User: The target is a nonstructural protein from an unclassified Microviridae virus, possibly just one domain of it: MKHAVFSVRDTCVGSFLLPMFFQNGAAAVRALGDAVNRPDKDNNFHQHPEHYQLYRVGDFDDETGMLESQVPEFLVDCQSLVR
The starting design is an antibody Fv: VH: EVQLQESGPSLVKPSQTLSLTCSVTGDSISDSVWSWIRKFPGNKLEYMGYIHLEGRASYHPSLKSRISITRDTSKNQYYLQLNSVTTEDTATYYCASGAFEVWGAGTTVTVSS VL: DIVLTQSPATLSVTPGDSVSLSCRASQSVFSSVHWYQQKSHESPRLLIKYASFRASGIPSRFSGSGSGTDFTLSINSVETEDFGMYFCQQLNRLPFTFGGGTKLEIK

Predicted structure:
């Protein structure tokens, strides 16, 4: 089975955070939305949602152990996830 | 193979609402991000906004007060609504995938009396 | 908004020439620049993603380079089908903005 691989890009430094695995894009968007709306002062997704963007960056095949990269595909800006 | 096609009126009077449809074939719109872009006379391109996988939209700030992007996943279509148009909204309107690899053919909309 | 300035506005060349098109951003966009070709009566065609990655099906004579504020699209040995408009787009910050374009025309 292939698992989708996602990463959040920090647009202030132009780099991607450590990758995350989710079943699909909807699951990733929902999880990031929960993180954006957690009201902790140390939570940069909540404090500065305009700085972060979610991308799909590849797949992981759990039968072969292969990571397959792709050119990052934009999915959502974190500002759009604020409730 | 993913294909996008715009449809809607080619002529709209000032102060009216411009409504366009993008019909998507070859993929489900609920699994991706979908954008609207327009090209003005004189070759100026403007990114208008997008709708994401959970159905919420993000808009260009200059359009936010009069733009709406929505979708109907059962029809595999997404929509642009632009209220209170002026002659400055005359442009060719494109729908495009979120990765910008697939574009519709474009539809030219003229705003005039 | 991040302003992208493309130069030259028009570039007249003979088929077989090699050319470079410039895109300069008003602030750093790191590598978040796409390049597009648009011929008359056609929709834009994505050529280069993220400064340097060719999109699917794009001939190897097209290449991109740059980071930060200065970006270049290079066309090695221009072919007759390459004439048309070329646009850059930044994707670092919303709203995503486009350059004003460079027209590549036959000399």
């Amino acid at each position: 089975m292939k698992h989708a691989v996602f990463s959040v890009r920090d647009t202030c430094v132009g780099s991607f955070l450590l990758p995350m695995f989710f079943q699909n894009g909807a699951a990733a968007v929902r999880a990031l939305g929960d993180a954006v709306n957690r009201p902790d002062k140390d939570n940069n997704f909540h404090q500065h949602p305009e700085h972060y963007q979610l991308y799909r960056v590849g797949d992981f095949d759990d039968e072969t152990g292969m990571l397959e990269s792709q050119v990052p595909e934009f999915l959502v800006d974190c500002q759009s996830l604020v409730r | 193979e993913v294909q996008l096609q715009e449809s809607g009126p080619s002529l709209v009077k000032p102060s009216q609402t411009l409504s366009l449809t993008c019909s998507v074939t070859g993929d489900s719109i609920s699994d991706s991000v979908w954008s609207w872009i327009r090209k003005f006379p004189g070759n100026k391109l403007e990114y208008m906004g997008y709708i994401h996988l959970e159905g919420r939209a993000s808009y260009h700030p200059s359009l936010k007060s009069r733009i709406s992007i929505t979708r109907d996943t059962s029809k595999n279509q997404y929509y642009l609504q632009l209220n209170s148009v002026t002659t400055e909204d005359t442009a060719t309107y494109y729908c495009a995938s979120g990765a910008f690899e697939v574009w519709g053919a474009g539809t030219t909309v003229t705003v005039s009396s | 908004d991040i302003v992208l300035t493309q130069s030259p506005a028009t570039l007249s060349v003979t088929p077989g020439d090699s050319v470079s098109l410039s895109c300069r951003a008003s602030q750093s966009v790191f590598s978040s620049v796409h390049w597009y070709q648009q011929k008359s009566h056609e929709s834009p065609r994505l050529l280069i993603k993220y400064a340097s990655f060719r999109a699917s099906g794009i001939p190897s004579r097209f290449s991109g380079s740059g980071s930060g504020t200065d970006f270049t699209l290079s066309i090695n040995s221009v072919e007759t089908e390459d004439f048309g408009m070329y646009f850059c787009q930044q994707l670092n910050r919303l709203p995503f903005t486009f350059g004003g374009g460079t027209k590549l025309e036959i000399k």
How does it sit?

Advisor: All structures and binding effects here are computed, not measured. Numbering is sequential along each chain; H: and L: mark the binder's heavy and light chains, and unprefixed residues belong to the target.

The Fv covers the target's strand from Glu73 to Asp77. CDR-H2 also reaches the helix carrying Val29 and the stretch from Ser80 to Val82. The light chain meets Val71, Gln53 and the region from Arg9 to Gly14. This design is our first reference, the best so far against which a candidate is judged.

User: Comment on whether L:p.Phe30Gln/L:p.Leu94Lys favours or disfavours binding.

Advisor: It is predicted to disfavour binding. In CDR-L1, L:Phe30 lies against Cys12, Val13 and Gly14, and glutamine loses Cys12. L:Lys94 in CDR-L3 adds a salt bridge to Asp77, which leucine only rests against, but that may not repay the lost ring.

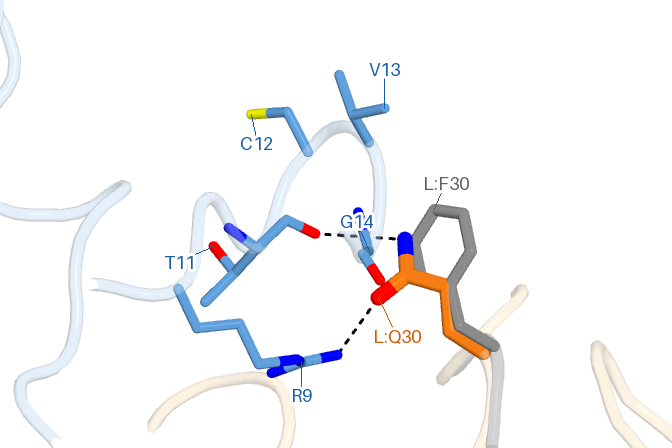
L:p.Phe30Gln beside Cys12, Val13 and Gly14, with the old side chain gray, the new one orange and target residues blue. Dashes in these pictures mark polar contacts in a single prediction; the text counts only contacts that most of the models share.

User: What is your best estimate for L:p.Tyr50Glu/L:p.Phe96Trp?

Advisor: It strengthens binding, by this estimate, and becomes the reference. In CDR-L2, L:Glu50 keeps tyrosine's contact with Val71 but gives up packing and a backbone hydrogen bond at Pro72. L:Trp96 offers Phe74 a larger ring than phenylalanine does, which might help, though the contacts do not clearly explain the gain.

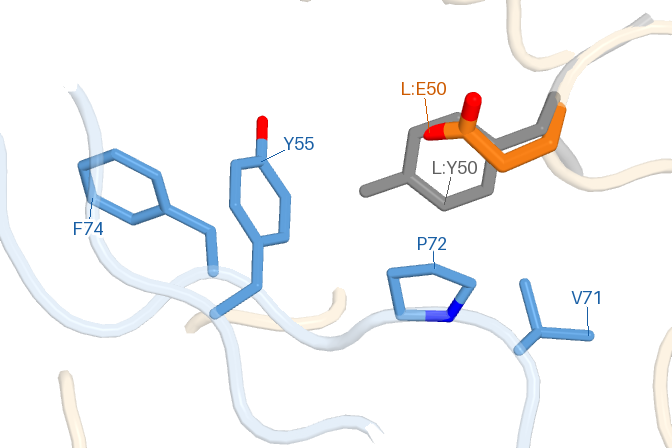
L:p.Tyr50Glu near Val71 and Pro72.

User: Would the binder bind better or worse after H:p.Tyr50Arg/H:p.Ser58Arg?

Advisor: Far worse, in the prediction. In CDR-H2, H:Tyr50 packs against Phe74 and Val76 while hydrogen-bonding to Asp77's side chain and backbone. Arginine forms a salt bridge with Asp77 but abandons that packing, and H:Arg58 trades serine's bond to Asp77 for Ser80. Charge pairing seems a poor replacement for the ring's fit.

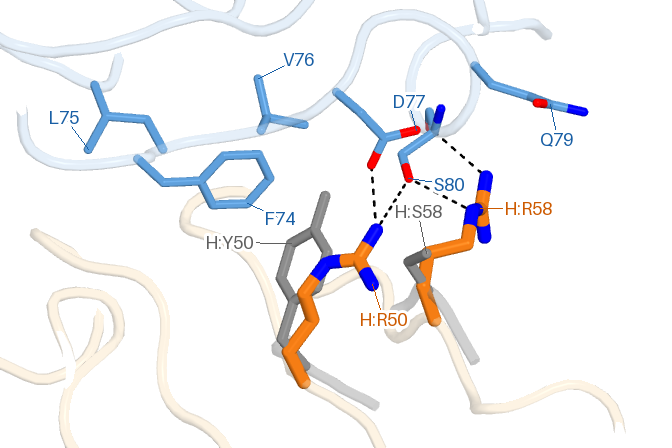
H:p.Tyr50Arg/H:p.Ser58Arg around Phe74, Asp77 and Ser80.

User: Might H:p.Tyr50Asn/H:p.His52Leu make it a weaker binder?

Advisor: Yes, a weaker one is predicted. H:Leu52 preserves histidine's contact with Val76, but H:Asn50 only grazes Phe74. Though polar, it is probably too short to make tyrosine's bonds to Asp77.

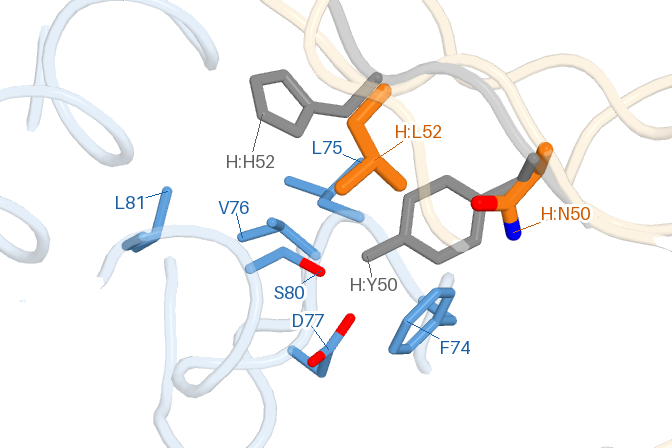
H:p.Tyr50Asn/H:p.His52Leu near Phe74, Val76 and Asp77.

User: Does H:p.Arg56Lys/L:p.Trp96Phe favour or disfavour binding?

Advisor: It is expected to do neither, so the reference stays. Lysine, also long and positive, keeps H:Arg56's hydrogen bonds to the backbone of Ser80 and Val82. L:Phe96 still meets Phe74, so tryptophan's extra size may matter little.

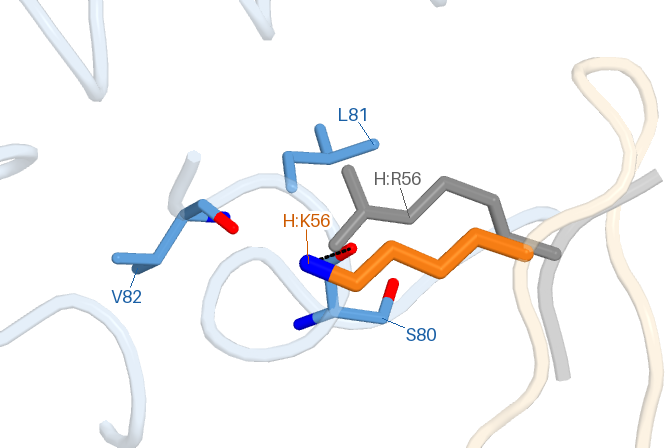
H:p.Arg56Lys beside Ser80, Leu81 and Val82.

User: Could you estimate the effect of H:p.Tyr50Met/L:p.Trp96Leu?

Advisor: It weakens binding greatly, by this estimate. Both rings against Phe74 disappear: H:Met50 merely brushes Val76, without bonding to Asp77, and L:Leu96 makes no lasting contact. The pose shifts, bringing H:Arg56 near the like-charged Arg83. Hydrophobicity alone appears insufficient here.

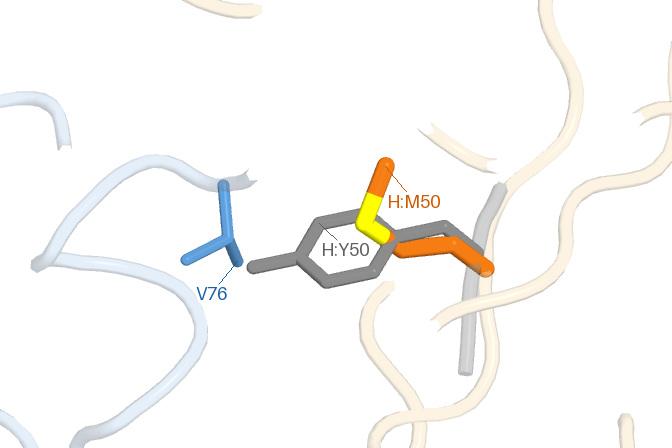
H:p.Tyr50Met near Val76, with the old binder laid onto the new pose.

User: Better or worse after H:p.Val33Phe/L:p.Phe30Tyr?

Advisor: Neither; predicted binding is similar, and the reference stays. In CDR-H1, H:Phe33 adds Phe74 to valine's contact with Leu75. L:Tyr30 retains the ring's packing from Cys12 to Gly14 and hydrogen-bonds to Cys12's backbone. Both seem to fit, without evident benefit from the added contacts.

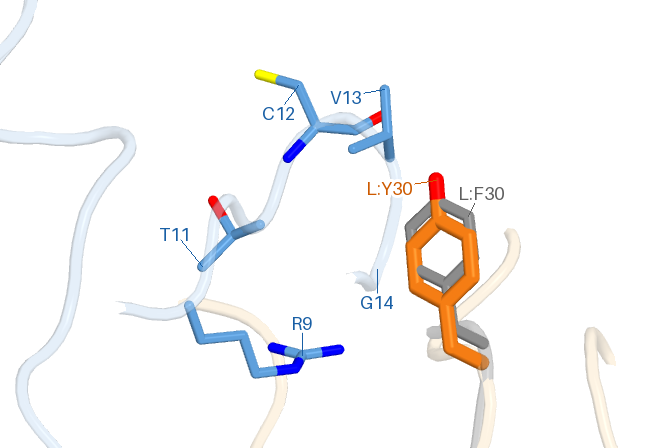
L:p.Phe30Tyr beside Cys12, Val13 and Gly14.

User: I wonder whether H:p.Tyr50Val/H:p.His52Leu makes it weaker.

Advisor: Yes, much weaker, as modelled. H:Val50 loses Phe74, Val76 and Asp77, scarcely reaching Ser80, while H:Leu52 moves from Val76 to Leu81. Heavy-chain contacts with Leu75, Gly25 and Val29 also go, suggesting that tyrosine helps seat the whole chain.

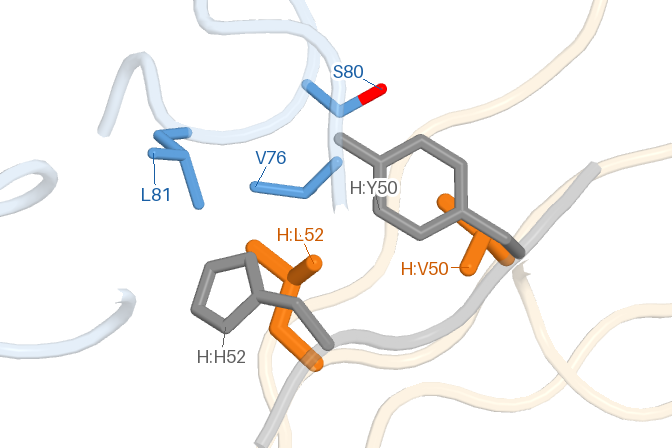
H:p.Tyr50Val/H:p.His52Leu near Val76, Ser80 and Leu81, with the old binder laid onto the new pose.

User: Comment on L:p.Phe30Leu/L:p.Leu91Thr.

Advisor: It strongly disfavours predicted binding. L:Leu30 touches Thr11 and Val13 but leaves Cys12 and Gly14, perhaps because a branched side chain cannot cover them like a flat ring. L:Thr91 gains a backbone hydrogen bond to Gln53, which leucine hardly touches. Farther away, H:Arg56 loses its bonds to Ser80 and Val82.

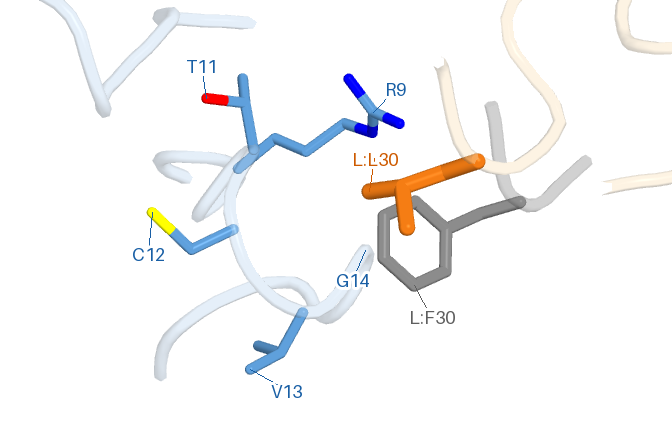
L:p.Phe30Leu near Thr11, Cys12, Val13 and Gly14.

User: Does L:p.Leu91Val/L:p.Arg93Tyr strengthen, weaken or preserve binding?

Advisor: It preserves binding, by this estimate, leaving the reference unchanged. L:Val91, like leucine, only skims Gln53 and Tyr55. L:Arg93 makes little contact in the reference, and tyrosine adds a hydrogen bond to Thr11's backbone. These CDR-L3 side chains appear peripheral.

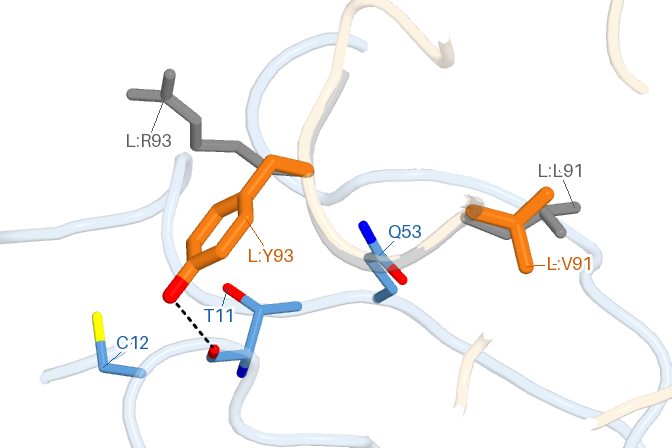
L:p.Leu91Val/L:p.Arg93Tyr near Thr11 and Gln53.

User: Would it bind better or worse with H:p.Val33Trp/L:p.Lys49Val?

Advisor: Worse, the prediction suggests. H:Trp33 keeps Leu75 and adds packing and a backbone hydrogen bond at Phe74. In the framework, shortening L:Lys49 to valine nearly removes its contact with Val71. Either that loss or tryptophan's bulk could be responsible.

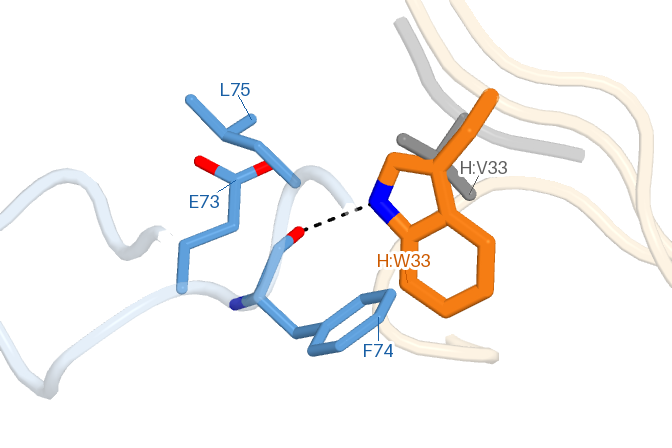
H:p.Val33Trp beside Phe74 and Leu75.

User: Is it a weaker binder with H:p.Leu53Pro/H:p.Glu54Val?

Advisor: Yes, it is expected to be weaker. H:Pro53 retains leucine's contacts with Gly25, Ala26 and Val29 on the helix. H:Val54 keeps Val29 but loses glutamate's packing and salt bridge with Arg30. That may cost something, or proline may constrain CDR-H2 awkwardly.

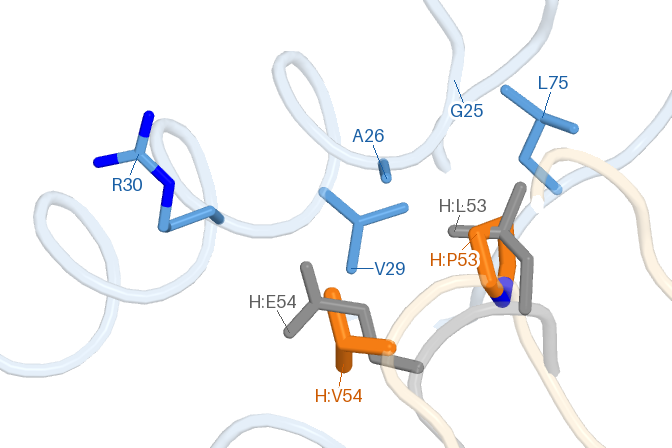
H:p.Leu53Pro/H:p.Glu54Val against Gly25, Ala26, Val29 and Arg30.

User: Does H:p.Arg56Ser/L:p.Phe30Ala favour binding or not?

Advisor: It is predicted to disfavour it heavily. H:Ser56 no longer reaches the backbone of Ser80 and Val82, and L:Ala30 replaces the ring's packing with faint contacts at Arg9 and Gly14. Shortening both probably loosens two separate parts of the interface.

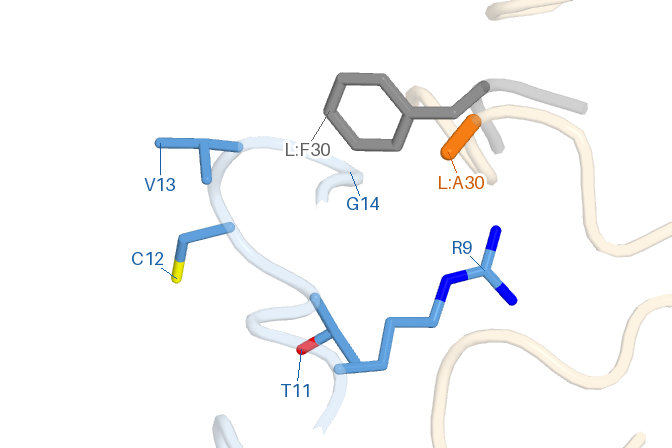
L:p.Phe30Ala near Arg9, Cys12, Val13 and Gly14.

User: Your best estimate for H:p.Tyr50His/L:p.Phe53Leu?

Advisor: It weakens binding, by this estimate. H:His50 still meets Phe74 but loses Val76 and the bonds to Asp77, suggesting that a ring without tyrosine's reach is not enough. In CDR-L2, L:Leu53 also gives up most of phenylalanine's contact with Val71.

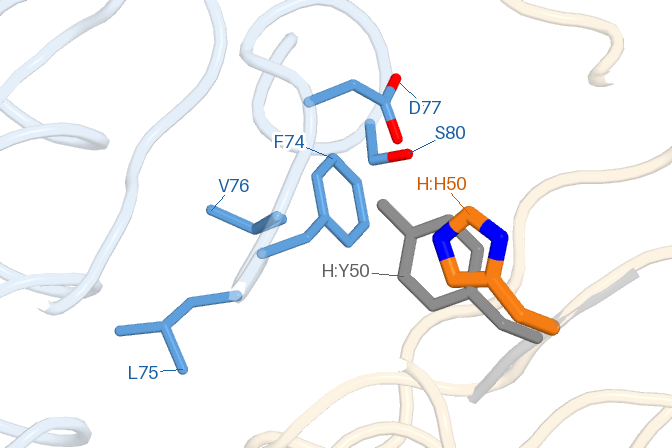
H:p.Tyr50His near Phe74, Val76 and Asp77.

User: Better or worse after H:p.Ala99Asn/L:p.Ser31Asn?

Advisor: Better, as modelled, and this candidate becomes the reference. In CDR-H3, H:Asn99 keeps alanine's packing against Glu73 and adds a hydrogen bond, its amide suiting the carboxylate. Neither residue at L:31 touches the target consistently, so H:Asn99 is the likelier cause, though it is not tested alone.

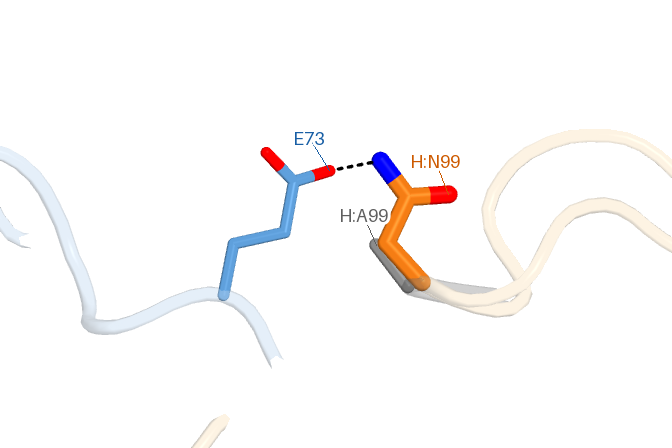
H:p.Ala99Asn beside Glu73.

User: Might H:p.Val33Pro/H:p.Glu54Leu make it weaker?

Advisor: Not weaker; it is predicted to be stronger, and is the new reference. H:Pro33 adds Phe74 to the Leu75 contact, while H:Leu54 rests on Val29 and forfeits the Arg30 salt bridge. H:Ser58's bond to Asp77 also goes. Compact proline or nonpolar leucine may fit better, but phenylalanine and tryptophan at H:33 also reach Phe74, so that contact alone is no explanation.

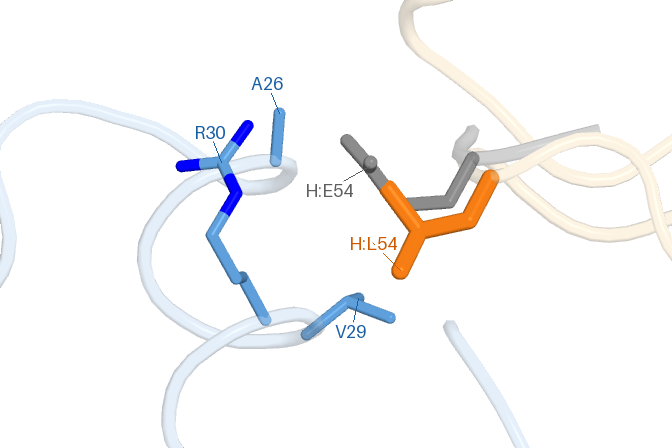
H:p.Glu54Leu near Ala26, Val29 and Arg30.

User: Comment on H:p.Leu53Phe/L:p.Asn92Ala.

Advisor: It disfavours binding in the prediction. H:Phe53 adds Ala26 and Leu75 to leucine's contacts, though H:Pro33 loses Phe74. L:Ala92 keeps the backbone bond to Gln53 but cannot make asparagine's bonds to Arg9 and Thr11. That loss plausibly matters, even though L:Asn31 and L:Glu50 now engage Arg9.

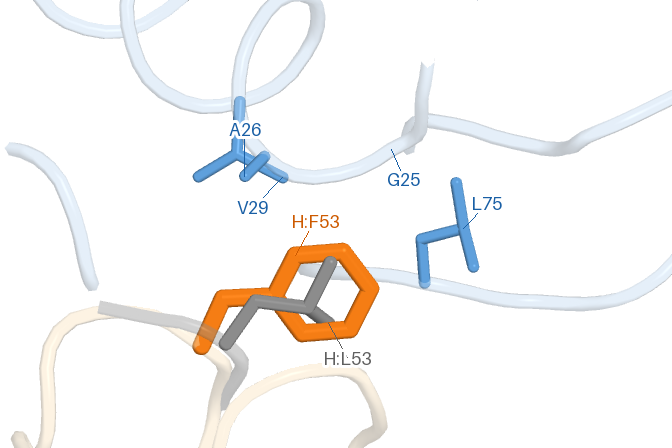
H:p.Leu53Phe against Gly25, Ala26, Val29 and Leu75.

User: Could you estimate the effect of H:p.Tyr50Asn/H:p.Asn99Glu?

Advisor: It weakens binding sharply, by this estimate. H:Asn50 again loses Asp77 and hardly reaches Phe74. H:Glu99 stays against Glu73 but loses the hydrogen bond and puts two negative charges together, which probably adds to the cost.

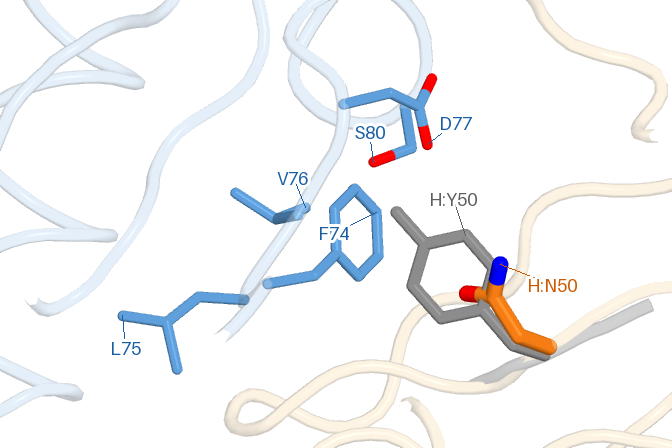
H:p.Tyr50Asn near Phe74 and Asp77.

User: Which design is best overall?

Advisor: The one carrying H:p.Val33Pro/H:p.Glu54Leu/H:p.Ala99Asn and L:p.Ser31Asn/L:p.Tyr50Glu/L:p.Phe96Trp. It is predicted to bind far better than the start, with a confidently modelled interface.

Its sequence: VH: EVQLQESGPSLVKPSQTLSLTCSVTGDSISDSPWSWIRKFPGNKLEYMGYIHLLGRASYHPSLKSRISITRDTSKNQYYLQLNSVTTEDTATYYCASGNFEVWGAGTTVTVSS VL: DIVLTQSPATLSVTPGDSVSLSCRASQSVFNSVHWYQQKSHESPRLLIKEASFRASGIPSRFSGSGSGTDFTLSINSVETEDFGMYFCQQLNRLPWTFGGGTKLEIK

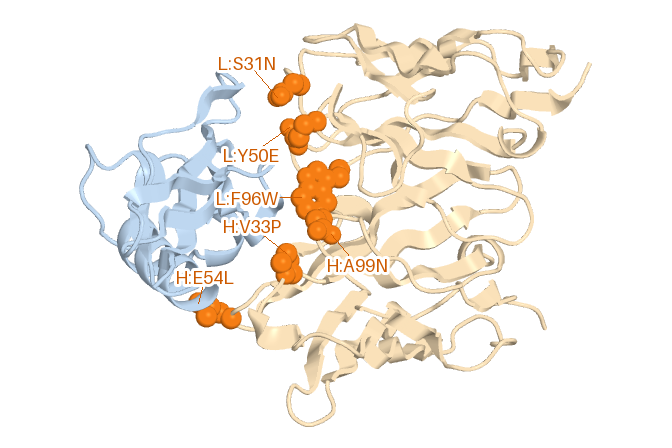
The final complex, with the target pale blue, the binder pale orange and side chains that differ from the start as orange spheres.

User: What does this target want from a binder?

Advisor: Substitutions come in pairs, so individual roles are inferred. The predictions most consistently favour tyrosine at H:50, packing on Phe74 while hydrogen-bonding to Asp77; every candidate replacing it fares worse. They also favour aromatic rings at L:96 against Phe74 and at L:30 over Cys12 to Gly14, and a long positive side chain at H:56 for the backbone around Ser80.

Around these, they favour asparagine at H:99 for Glu73 and at L:92 for Arg9 and Thr11, proline at H:33 by Leu75, and leucines at H:53 and H:54 against the helix. Val71 appears best covered by L:Lys49, L:Glu50 and L:Phe53.

The predictions argue against replacing the rings at H:50, L:30 and L:96 with nonaromatic side chains, shortening H:56 to serine, placing an acid against Glu73, or giving up aromatic packing in a candidate that gains a salt bridge to Asp77.